# A helical minibinder against a LEA type 2 family protein

The target is a LEA type 2 family protein from Puia sp., possibly just one domain of it.

Target sequence: MQGIRSVKGQFGRAWIAVMILWAAGCRQPEAPEYFGFQEIQVGPVTGGQTTLSTVVKLYNPNPFNLELKRAEVDVSINGKHAGHSLLDSTLFIPKKDTFFVPIAVQIDMKSIFSNALSLLQSSKVNVALDGRVKVRKGMMTFNRPFHYESKEDLNALLQGTGF

Starting binder: QLFAFIYRFFLSSNNSPRALKSALFFLEALAEEAEERIEEGEDSEEIRAALKSIRELISEVRREYEEAVEYAARLESQ

This is the structural model for those sequences.
Amino acid sequence: MQGIRSVKGQFGRAWIAVMILWAAGCRQPEAPEYFGFQEIQVGPVTGGQTTLSTVVKLYNPNPFNLELKRAEVDVSINGKHAGHSLLDSTLFIPKKDTFFVPIAVQIDMKSIFSNALSLLQSSKVNVALDGRVKVRKGMMTFNRPFHYESKEDLNALLQGTGF
Amino acid sequence: QLFAFIYRFFLSSNNSPRALKSALFFLEALAEEAEERIEEGEDSEEIRAALKSIRELISEVRREYEEAVEYAARLESQ
Repeated sequence: MQGIRSVKGQFGRAWIAVMILWAAGCRQPEAPEYFGFQEIQVGPVTGGQTTLSTVVKLYNPNPFNLELKRAEVDVSINGKHAGHSLLDSTLFIPKKDTFFVPIAVQIDMKSIFSNALSLLQSSKVNVALDGRVKVRKGMMTFNRPFHYESKEDLNALLQGTGF
Repeated sequence: QLFAFIYRFFLSSNNSPRALKSALFFLEALAEEAEERIEEGEDSEEIRAALKSIRELISEVRREYEEAVEYAARLESQ
């Protein structure tokens, strides 16, 4: 305490207010940045099902560590279910650094074939991801639903392939 | 062609022998599903066209796989 009550008292309270505001401003994690994915691997087909596996490279822009506790995602193509993915284990996410998330999607071959057939009548593809993520920051846990949608034109995508 | 998009999805990272083999496994499973539907009486112009497209893509991917394996072998001999 600096001892000047009229000025130092105001200065001390201002300092405490700044610390409180800073702490509140640092409590909401920013979303990770996407840096790509590794080659997709296909598991053996058993009982008409297979697993597509990859590893996604992400970047944590936050100045604090996080833990991914759970991620559950449903994948739909043109309104039809295509796959489901669950990560139910703790993944450490270092501050201001890249991290890798293993992704495994359970695929039913009859369902994916039916989805592929429906796309023959239209070049438009609507990919929808619906899910929830559970992330821990220190003692605080955040459960965040998410929905992502992307509309693609297969003809436009194929024009750039060089087949 | 829809199945060309599926093929590109599998190869978006690289054209390694492992990635090409995974693409072949998936494409062969799709062809097998189409063949099974035809055998079970679901024989339509749509399914036949899909099967033809899948088989054409399998041929292309298999050729690329063989080239990738050959290239890798040449690098090992250096």

The binder is a 78-residue helical design. Its first helix touches the target's Ala116, Leu120 and Leu154 at one end and Phe37, Ile40 and Val42 at the other. The following loop meets the target's Glu39, and the second helix runs from the target's Gln41 across to Met109, Lys110 and Phe113. The third helix reaches the target's Leu117.

All structures and binding outcomes here are computer predictions, not measurements. Each round edits the template, meaning the best design so far. Edited residues are always the binder's, and their contact partners are the target's.

## The binder's amino terminus and the target's strand

Round 1 changes Leu2 to Pro and Ser22 to Asn. Leu2 rests against Ala116, Leu119, Leu120 and Leu154, while Ser22 touches Gln41 and Val42 and hydrogen-bonds to the Val42 backbone. The pair is predicted to improve binding greatly, and the variant becomes the template. Pro2 keeps only Leu120, but Asn22 bonds to the backbones of both Ile40 and Val42, and the binder's Phe26 gains Leu52 and Ile107. An amide suits exposed backbone because it both donates and accepts hydrogen bonds, though this round cannot divide the credit.

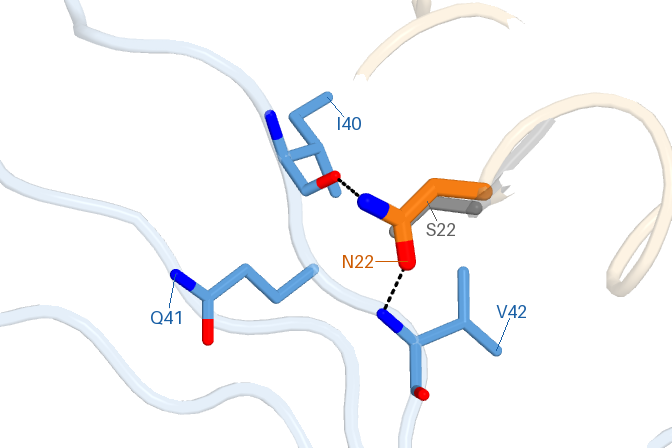
Ser22 to Asn beside the target's Ile40, Gln41 and Val42, with the old side chain gray, the new one orange and target residues blue. In every panel, a dashed line is a polar contact in that particular model; the text follows the consensus of the predictions, so the two can differ.

Round 2 changes Gln1, which has no lasting target contact, to Ser. The binder bearing Ser1 is predicted to outperform the template and replaces it. Ser1 only grazes Leu158, but the binder's Pro2 gains Ala116 and Leu119, and its Phe3 gains Phe113. A smaller first residue may let the helix tip settle closer.

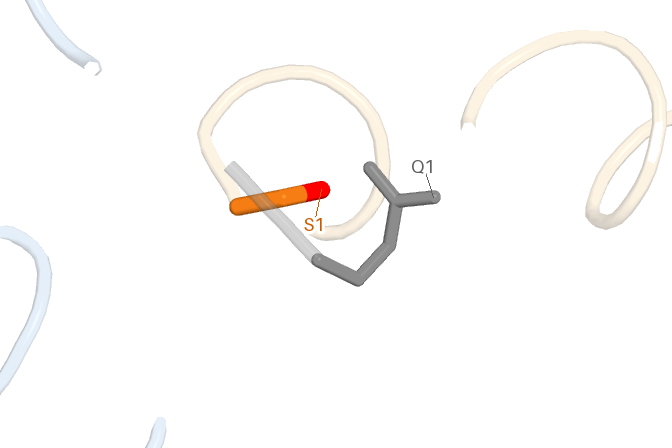
Gln1 to Ser, with no target residue near enough to draw.

Round 3 changes Pro2, now against Ala116, Leu119 and Leu120, back to Leu. Carrying Leu2, the binder is expected to bind far more weakly, so Pro stays. Leu2 reaches Leu120, Leu154 and Leu158, but the binder shifts, and its Phe9 and Phe10 lose Ile40 and Val42, respectively. Compact, rigid proline, which is comfortable at the start of a helix, seems to seat the whole helix better.

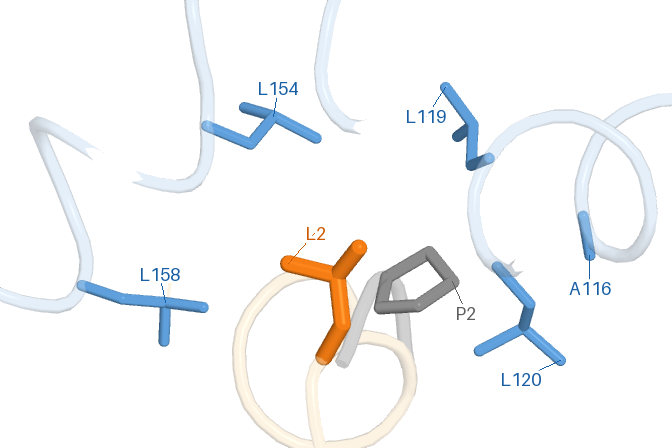
Pro2 to Leu among the target's Ala116, Leu119, Leu120, Leu154 and Leu158.

## Around the target's Glu39 and Phe113

Round 4 changes Arg18, which forms a salt bridge with Glu39, to Gln. This variant is predicted to bind more weakly than the template and is dropped. Gln18 merely brushes Gln41, and the binder's Asn22 loses Val42. Removing the charge pair probably loosens this stretch.

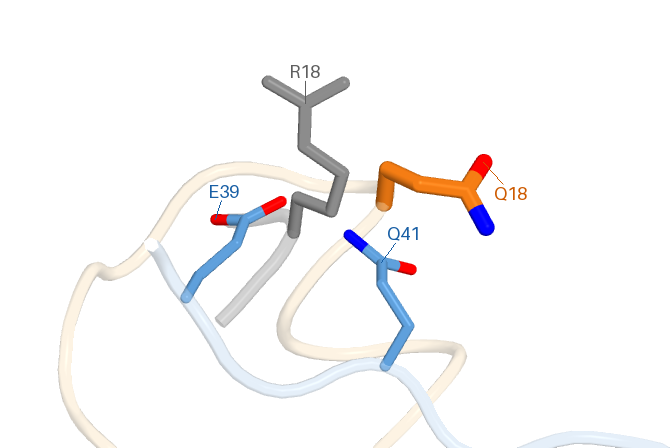
Arg18 to Gln near the target's Glu39 and Gln41.

Round 5 changes Phe5 to Ala and Arg37 to Tyr. Phe5 touches Leu154, Leu157 and Leu158; Arg37 lies against Phe113 and hydrogen-bonds to Ser114 and the Lys110 backbone. Modelled binding after these edits is much weaker, and neither is kept. The binder shifts, with Ala5 retaining only Leu158 and Tyr37 only Phe113. Losing arginine's hydrogen bonds is a plausible cause, but the edits are not separated.

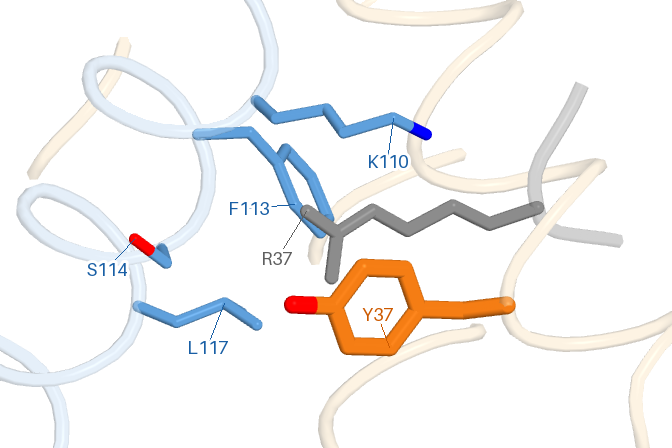
Arg37 to Tyr beside the target's Lys110, Phe113, Ser114 and Leu117.

Round 6 changes Ala19, which sits against Glu39, to Ser. Introduced here, Ser is a large predicted setback, so Ala stays. Ser19 hardly meets Glu39, and the binder's Ser13 loses Phe37 and Gln38 while its Phe10 loses Val42. Alanine's methyl group and strong helix preference may hold this corner in shape.

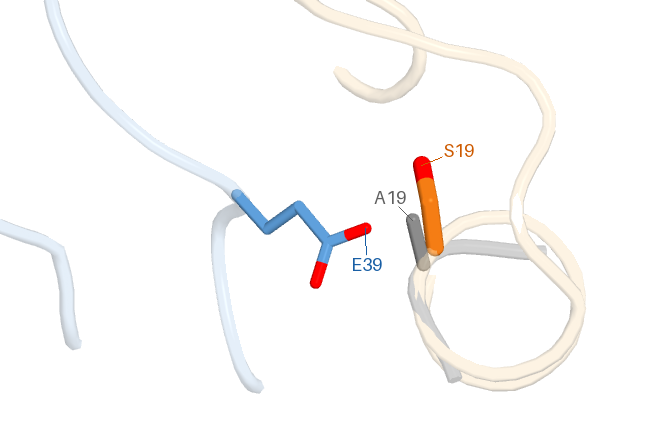
Ala19 to Ser next to the target's Glu39.

Round 7 changes Phe3 to Leu and Leu30 to Phe. Both touch Phe113, with Phe3 also meeting Ala116 and Leu30 meeting Met109. The exchange is expected to impair binding severely and is discarded. The binder can no longer be placed reliably, so there are no new contacts to read. Shape may matter here as much as hydrophobicity.

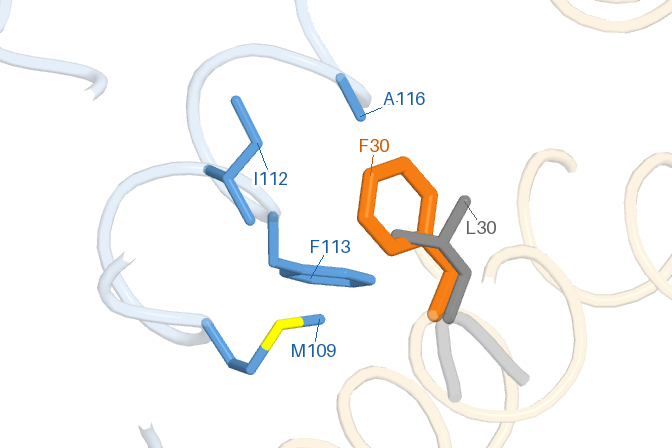
Leu30 to Phe near the target's Met109, Ile112, Phe113 and Ala116.

Round 8 changes Phe25 to Ile, Glu33 to Leu and Glu46 to Val. Phe25 touches Val42 and Val45; Glu33 touches Phe113 and forms a salt bridge with Lys110; Glu46 touches Leu117 and hydrogen-bonds to Gln121. The binder bearing all three is predicted to perform about like the template, which stays. Ile25 keeps Val42, Val46 makes only faint contacts, and Leu33 lies against Met109, Lys110 and Phe113. New hydrophobic contact may offset the lost polar bonds.

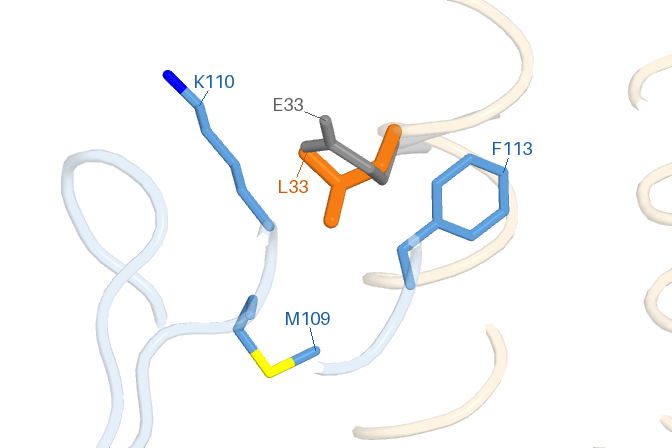
Glu33 to Leu beside the target's Met109, Lys110 and Phe113.

## Hydrophobic patches and their rims

Round 9 changes Phe9 to Val, Phe10 to Met and Ala34 to Gln. Phe9 touches Phe37 and Ile40, Phe10 covers Ile40, Val42 and Leu52, and Ala34 meets Phe113. Carrying these edits, the binder is expected to be badly impaired, and the template stands. No dependable placement emerges. Losing two rings could explain this, as could crowding by Gln34.

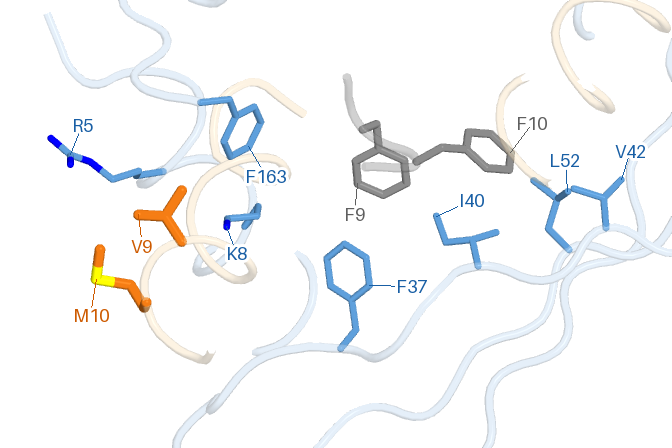
Phe9 to Val and Phe10 to Met, laid onto the earlier pose near the target's Phe37, Ile40, Val42 and Leu52.

Round 10 changes Ser1 to Gln, Ala4 to Ser and Ala19 to Gly. Ser1 and Ala4 skim Leu158, and Ala19 rests on Glu39. The variant is predicted to show weaker binding than the template and is set aside. Gln1 and Ser4 reach Phe163, Gly19 scarcely touches Glu39, and the contacts gained in round 2 disappear. This fits the earlier single edits at positions 1 and 19.

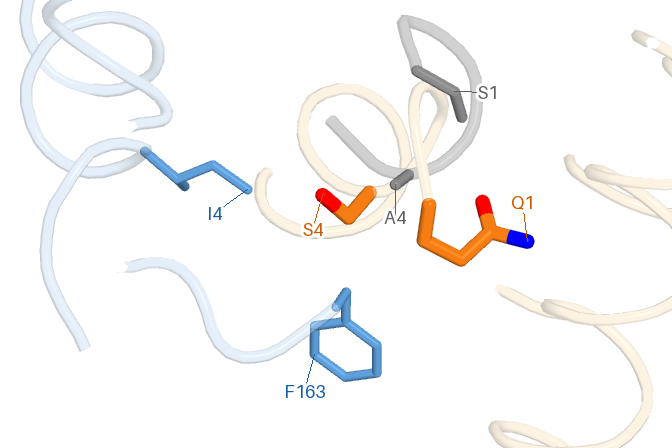
Ala4 to Ser and Ser1 to Gln near the target's Ile4 and Phe163.

Round 11 changes only Glu46, the partner of Leu117 and Gln121, to Val. Predicted binding is much weaker, so Glu stays. Val46 just brushes Leu117 and Leu120, and the Gln121 hydrogen bond is gone. Valine may be too short to bridge the gap. The same edit was tolerated in round 8, so its companions there apparently compensated.

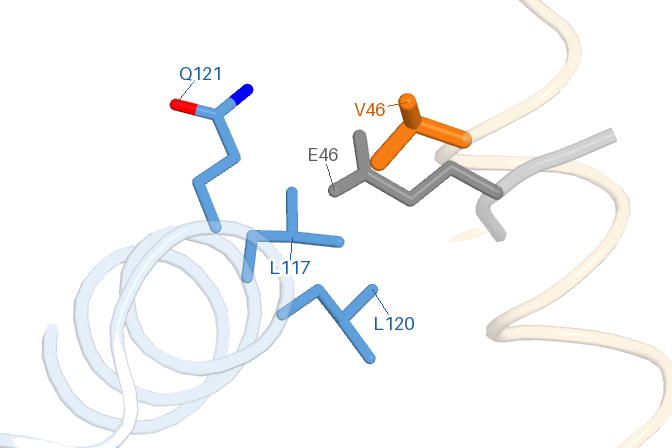
Glu46 to Val near the target's Leu117, Leu120 and Gln121.

Round 12 changes Ala4 to Leu and Phe10 to Leu. Ala4 skims Leu158, while Phe10 covers Ile40, Val42 and Leu52. Together the edits are a predicted setback and are not kept. Leu4 finds Phe163, but Leu10 retains only a slight touch on Val42. Leucine probably cannot cover what the ring did.

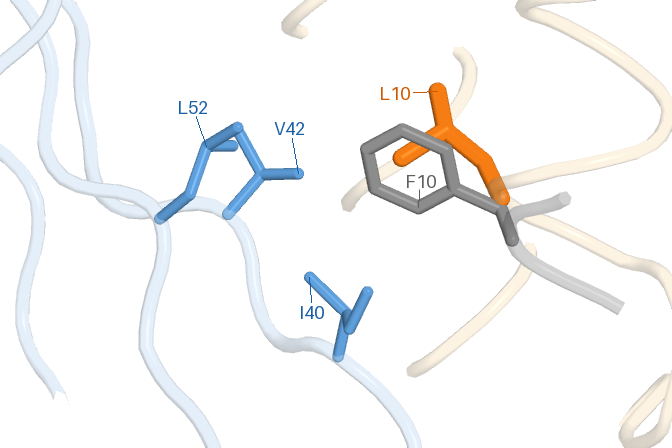
Phe10 to Leu beside the target's Ile40, Val42 and Leu52.

Round 13 changes Ser12 to Glu, Arg18 to Asp and Arg37 to Thr. Ser12 touches Phe163, Arg18 pairs with Glu39, and Arg37 engages Lys110, Phe113 and Ser114. The combination is predicted to impair binding greatly and is dropped. The binder shifts: Glu12 grazes Glu39, Asp18 has no lasting partner, and Thr37 only skims Phe113. Two new acids near Glu39 may repel it, and threonine lacks arginine's reach.

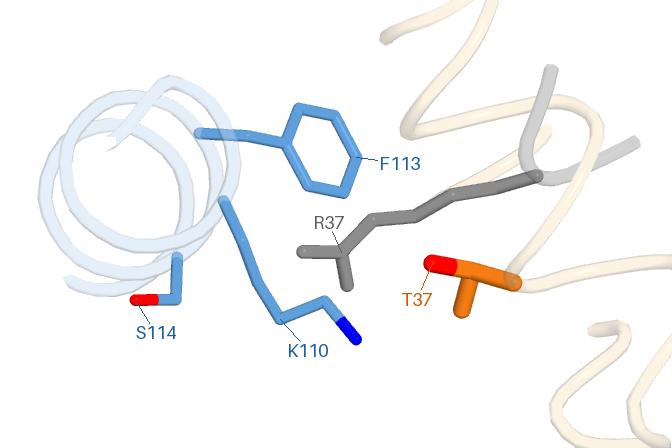
Arg37 to Thr near the target's Lys110, Phe113 and Ser114.

Round 14 changes Ala4, at the edge of Leu158, to Trp, and Phe10, over Ile40, Val42 and Leu52, to Arg. The binder bearing both is predicted to fall far below the template, which stays. Its position becomes uncertain. Burying a charge on a hydrophobic patch is likely costly, though Trp4 may contribute.

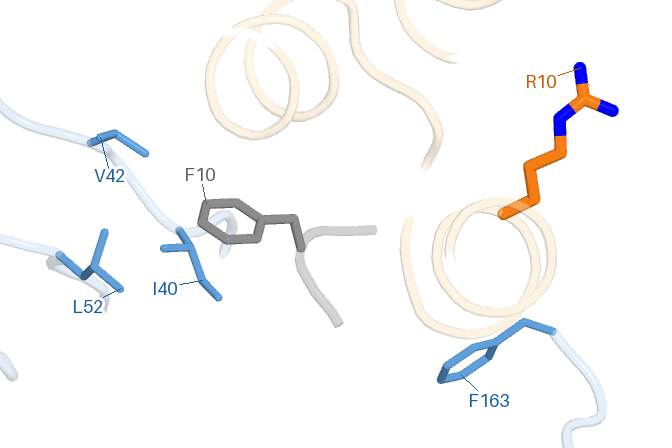
Phe10 to Arg, laid onto the earlier pose near the target's Ile40, Val42, Leu52 and Phe163.

Round 15 changes Ala4 to Trp and Glu46 to Gln. Ala4 lightly touches Leu158, while Glu46 meets Leu117 and Gln121. Carrying both edits, the binder is expected to bind much more weakly and is discarded. Trp4 finds no stable partner. Gln46 touches Leu117 and Leu120, bonding to the Leu117 backbone instead of Gln121. These contacts do not readily explain so large a drop.

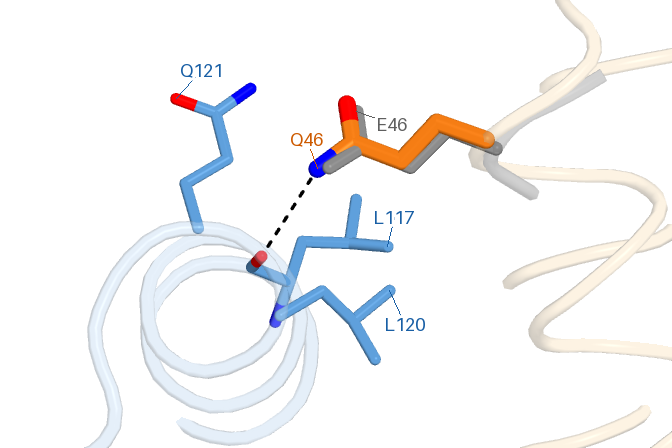
Glu46 to Gln beside the target's Leu117, Leu120 and Gln121.

Round 16 changes Phe10 to Leu and Ser13 to Gln. Phe10 covers Ile40, Val42 and Leu52; Ser13 touches Phe37 and Gln38 and hydrogen-bonds to the Glu39 backbone. The variant is predicted to bind far more weakly, so the template stands. Neither new residue holds a target contact. Compared with round 12, the larger loss suggests that small Ser13 matters too, although position 4 also differs.

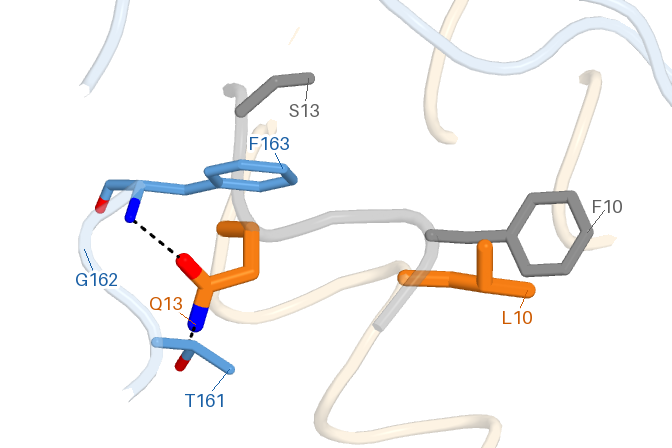
Ser13 to Gln and Phe10 to Leu, with the old binder laid onto the new pose near the target's Thr161, Gly162 and Phe163.

## The binder's first helix near the target's Leu158

Round 17 changes Ala4, lightly touching Leu158, to Ile. Computed binding is about the same, and Ala stays. Ile4 makes no persistent contact, suggesting that this position contributes little directly.

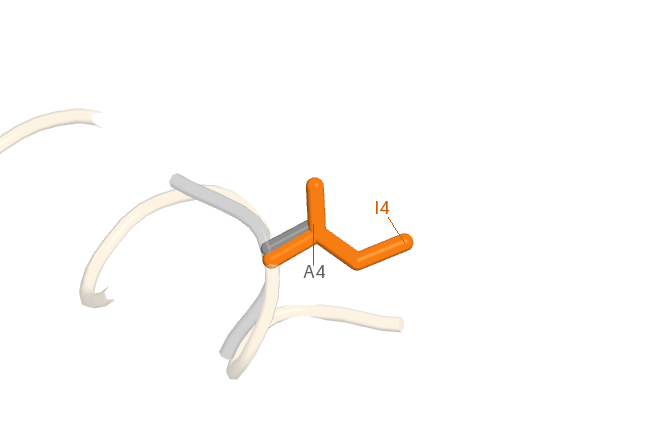
Ala4 to Ile, with no target residue within drawing range.

Round 18 changes Phe5 to Ala, Arg8 to Lys and Ser12 to Ala. Phe5 touches Leu154, Leu157 and Leu158, Arg8 hydrogen-bonds to the Leu158 backbone, and Ser12 touches Phe163. Introduced together, the edits are a predicted improvement, and the variant becomes the template. Ala5 and Lys8 keep only light contacts, while Ala12 settles against Phe37. That contact may help, but no edit is isolated. Since Ala5 is tolerated here, Tyr37 becomes the likelier cause of round 5's loss.

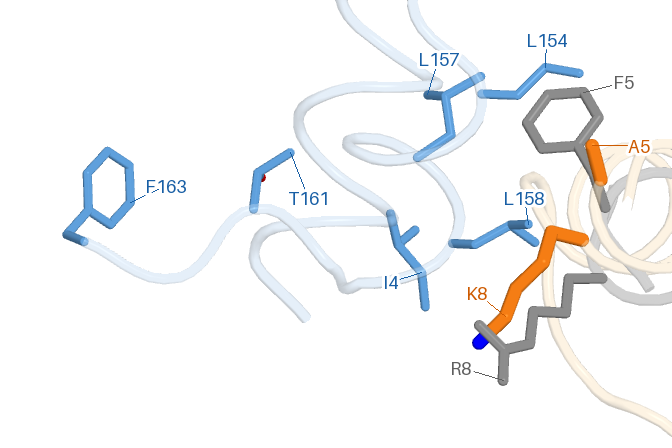
Arg8 to Lys and Phe5 to Ala near the target's Leu154, Leu157, Leu158, Thr161 and Phe163.

## The whole interface

The best design comes from round 18 and carries Ser1, Pro2, Ala5, Lys8, Ala12 and Asn22. Its interface is modelled with confidence, and it is predicted to bind far better than the start.

Final binder: SPFAAIYKFFLASNNSPRALKNALFFLEALAEEAEERIEEGEDSEEIRAALKSIRELISEVRREYEEAVEYAARLESQ

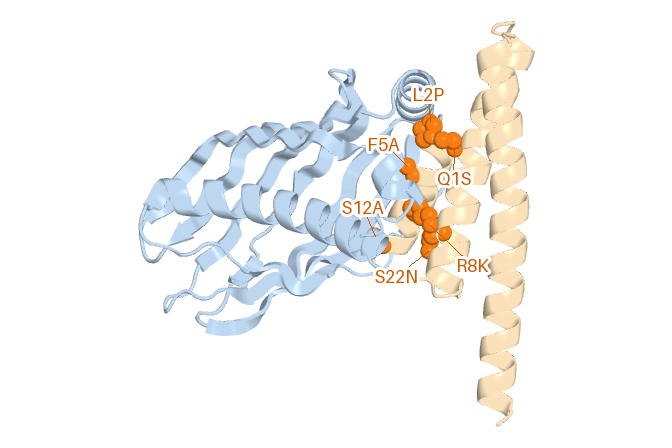
The final complex, with the target pale blue, the binder pale orange and side chains that differ from the start as orange spheres.

The predictions favor a binder that covers two hydrophobic areas. The target's Ile40, Val42 and Leu52 take aromatic rings from binder positions 9, 10 and 26, and every variant replacing Phe10 is predicted to fare worse. The target's helical face, from Met109 to Leu120, takes the binder's Pro2, Phe3, Leu30 and Ala34, with a small Ser1 preferred at the tip.

Around these areas, the predictions favor polar side chains of the right reach: the binder's Asn22 for the strand backbone, Arg18 near Glu39, Arg37 for Lys110 and Ser114, and Glu46 near Leu117 and Gln121. Small residues suit binder positions 12, 13 and 19, specifically Ala at 19, and position 5 needs no ring. The predictions disfavor Leu at 2, Val alone at 46, and variants with Trp at 4, a charge at 10 or added acids near the target's Glu39, though those last three were seen only alongside other edits.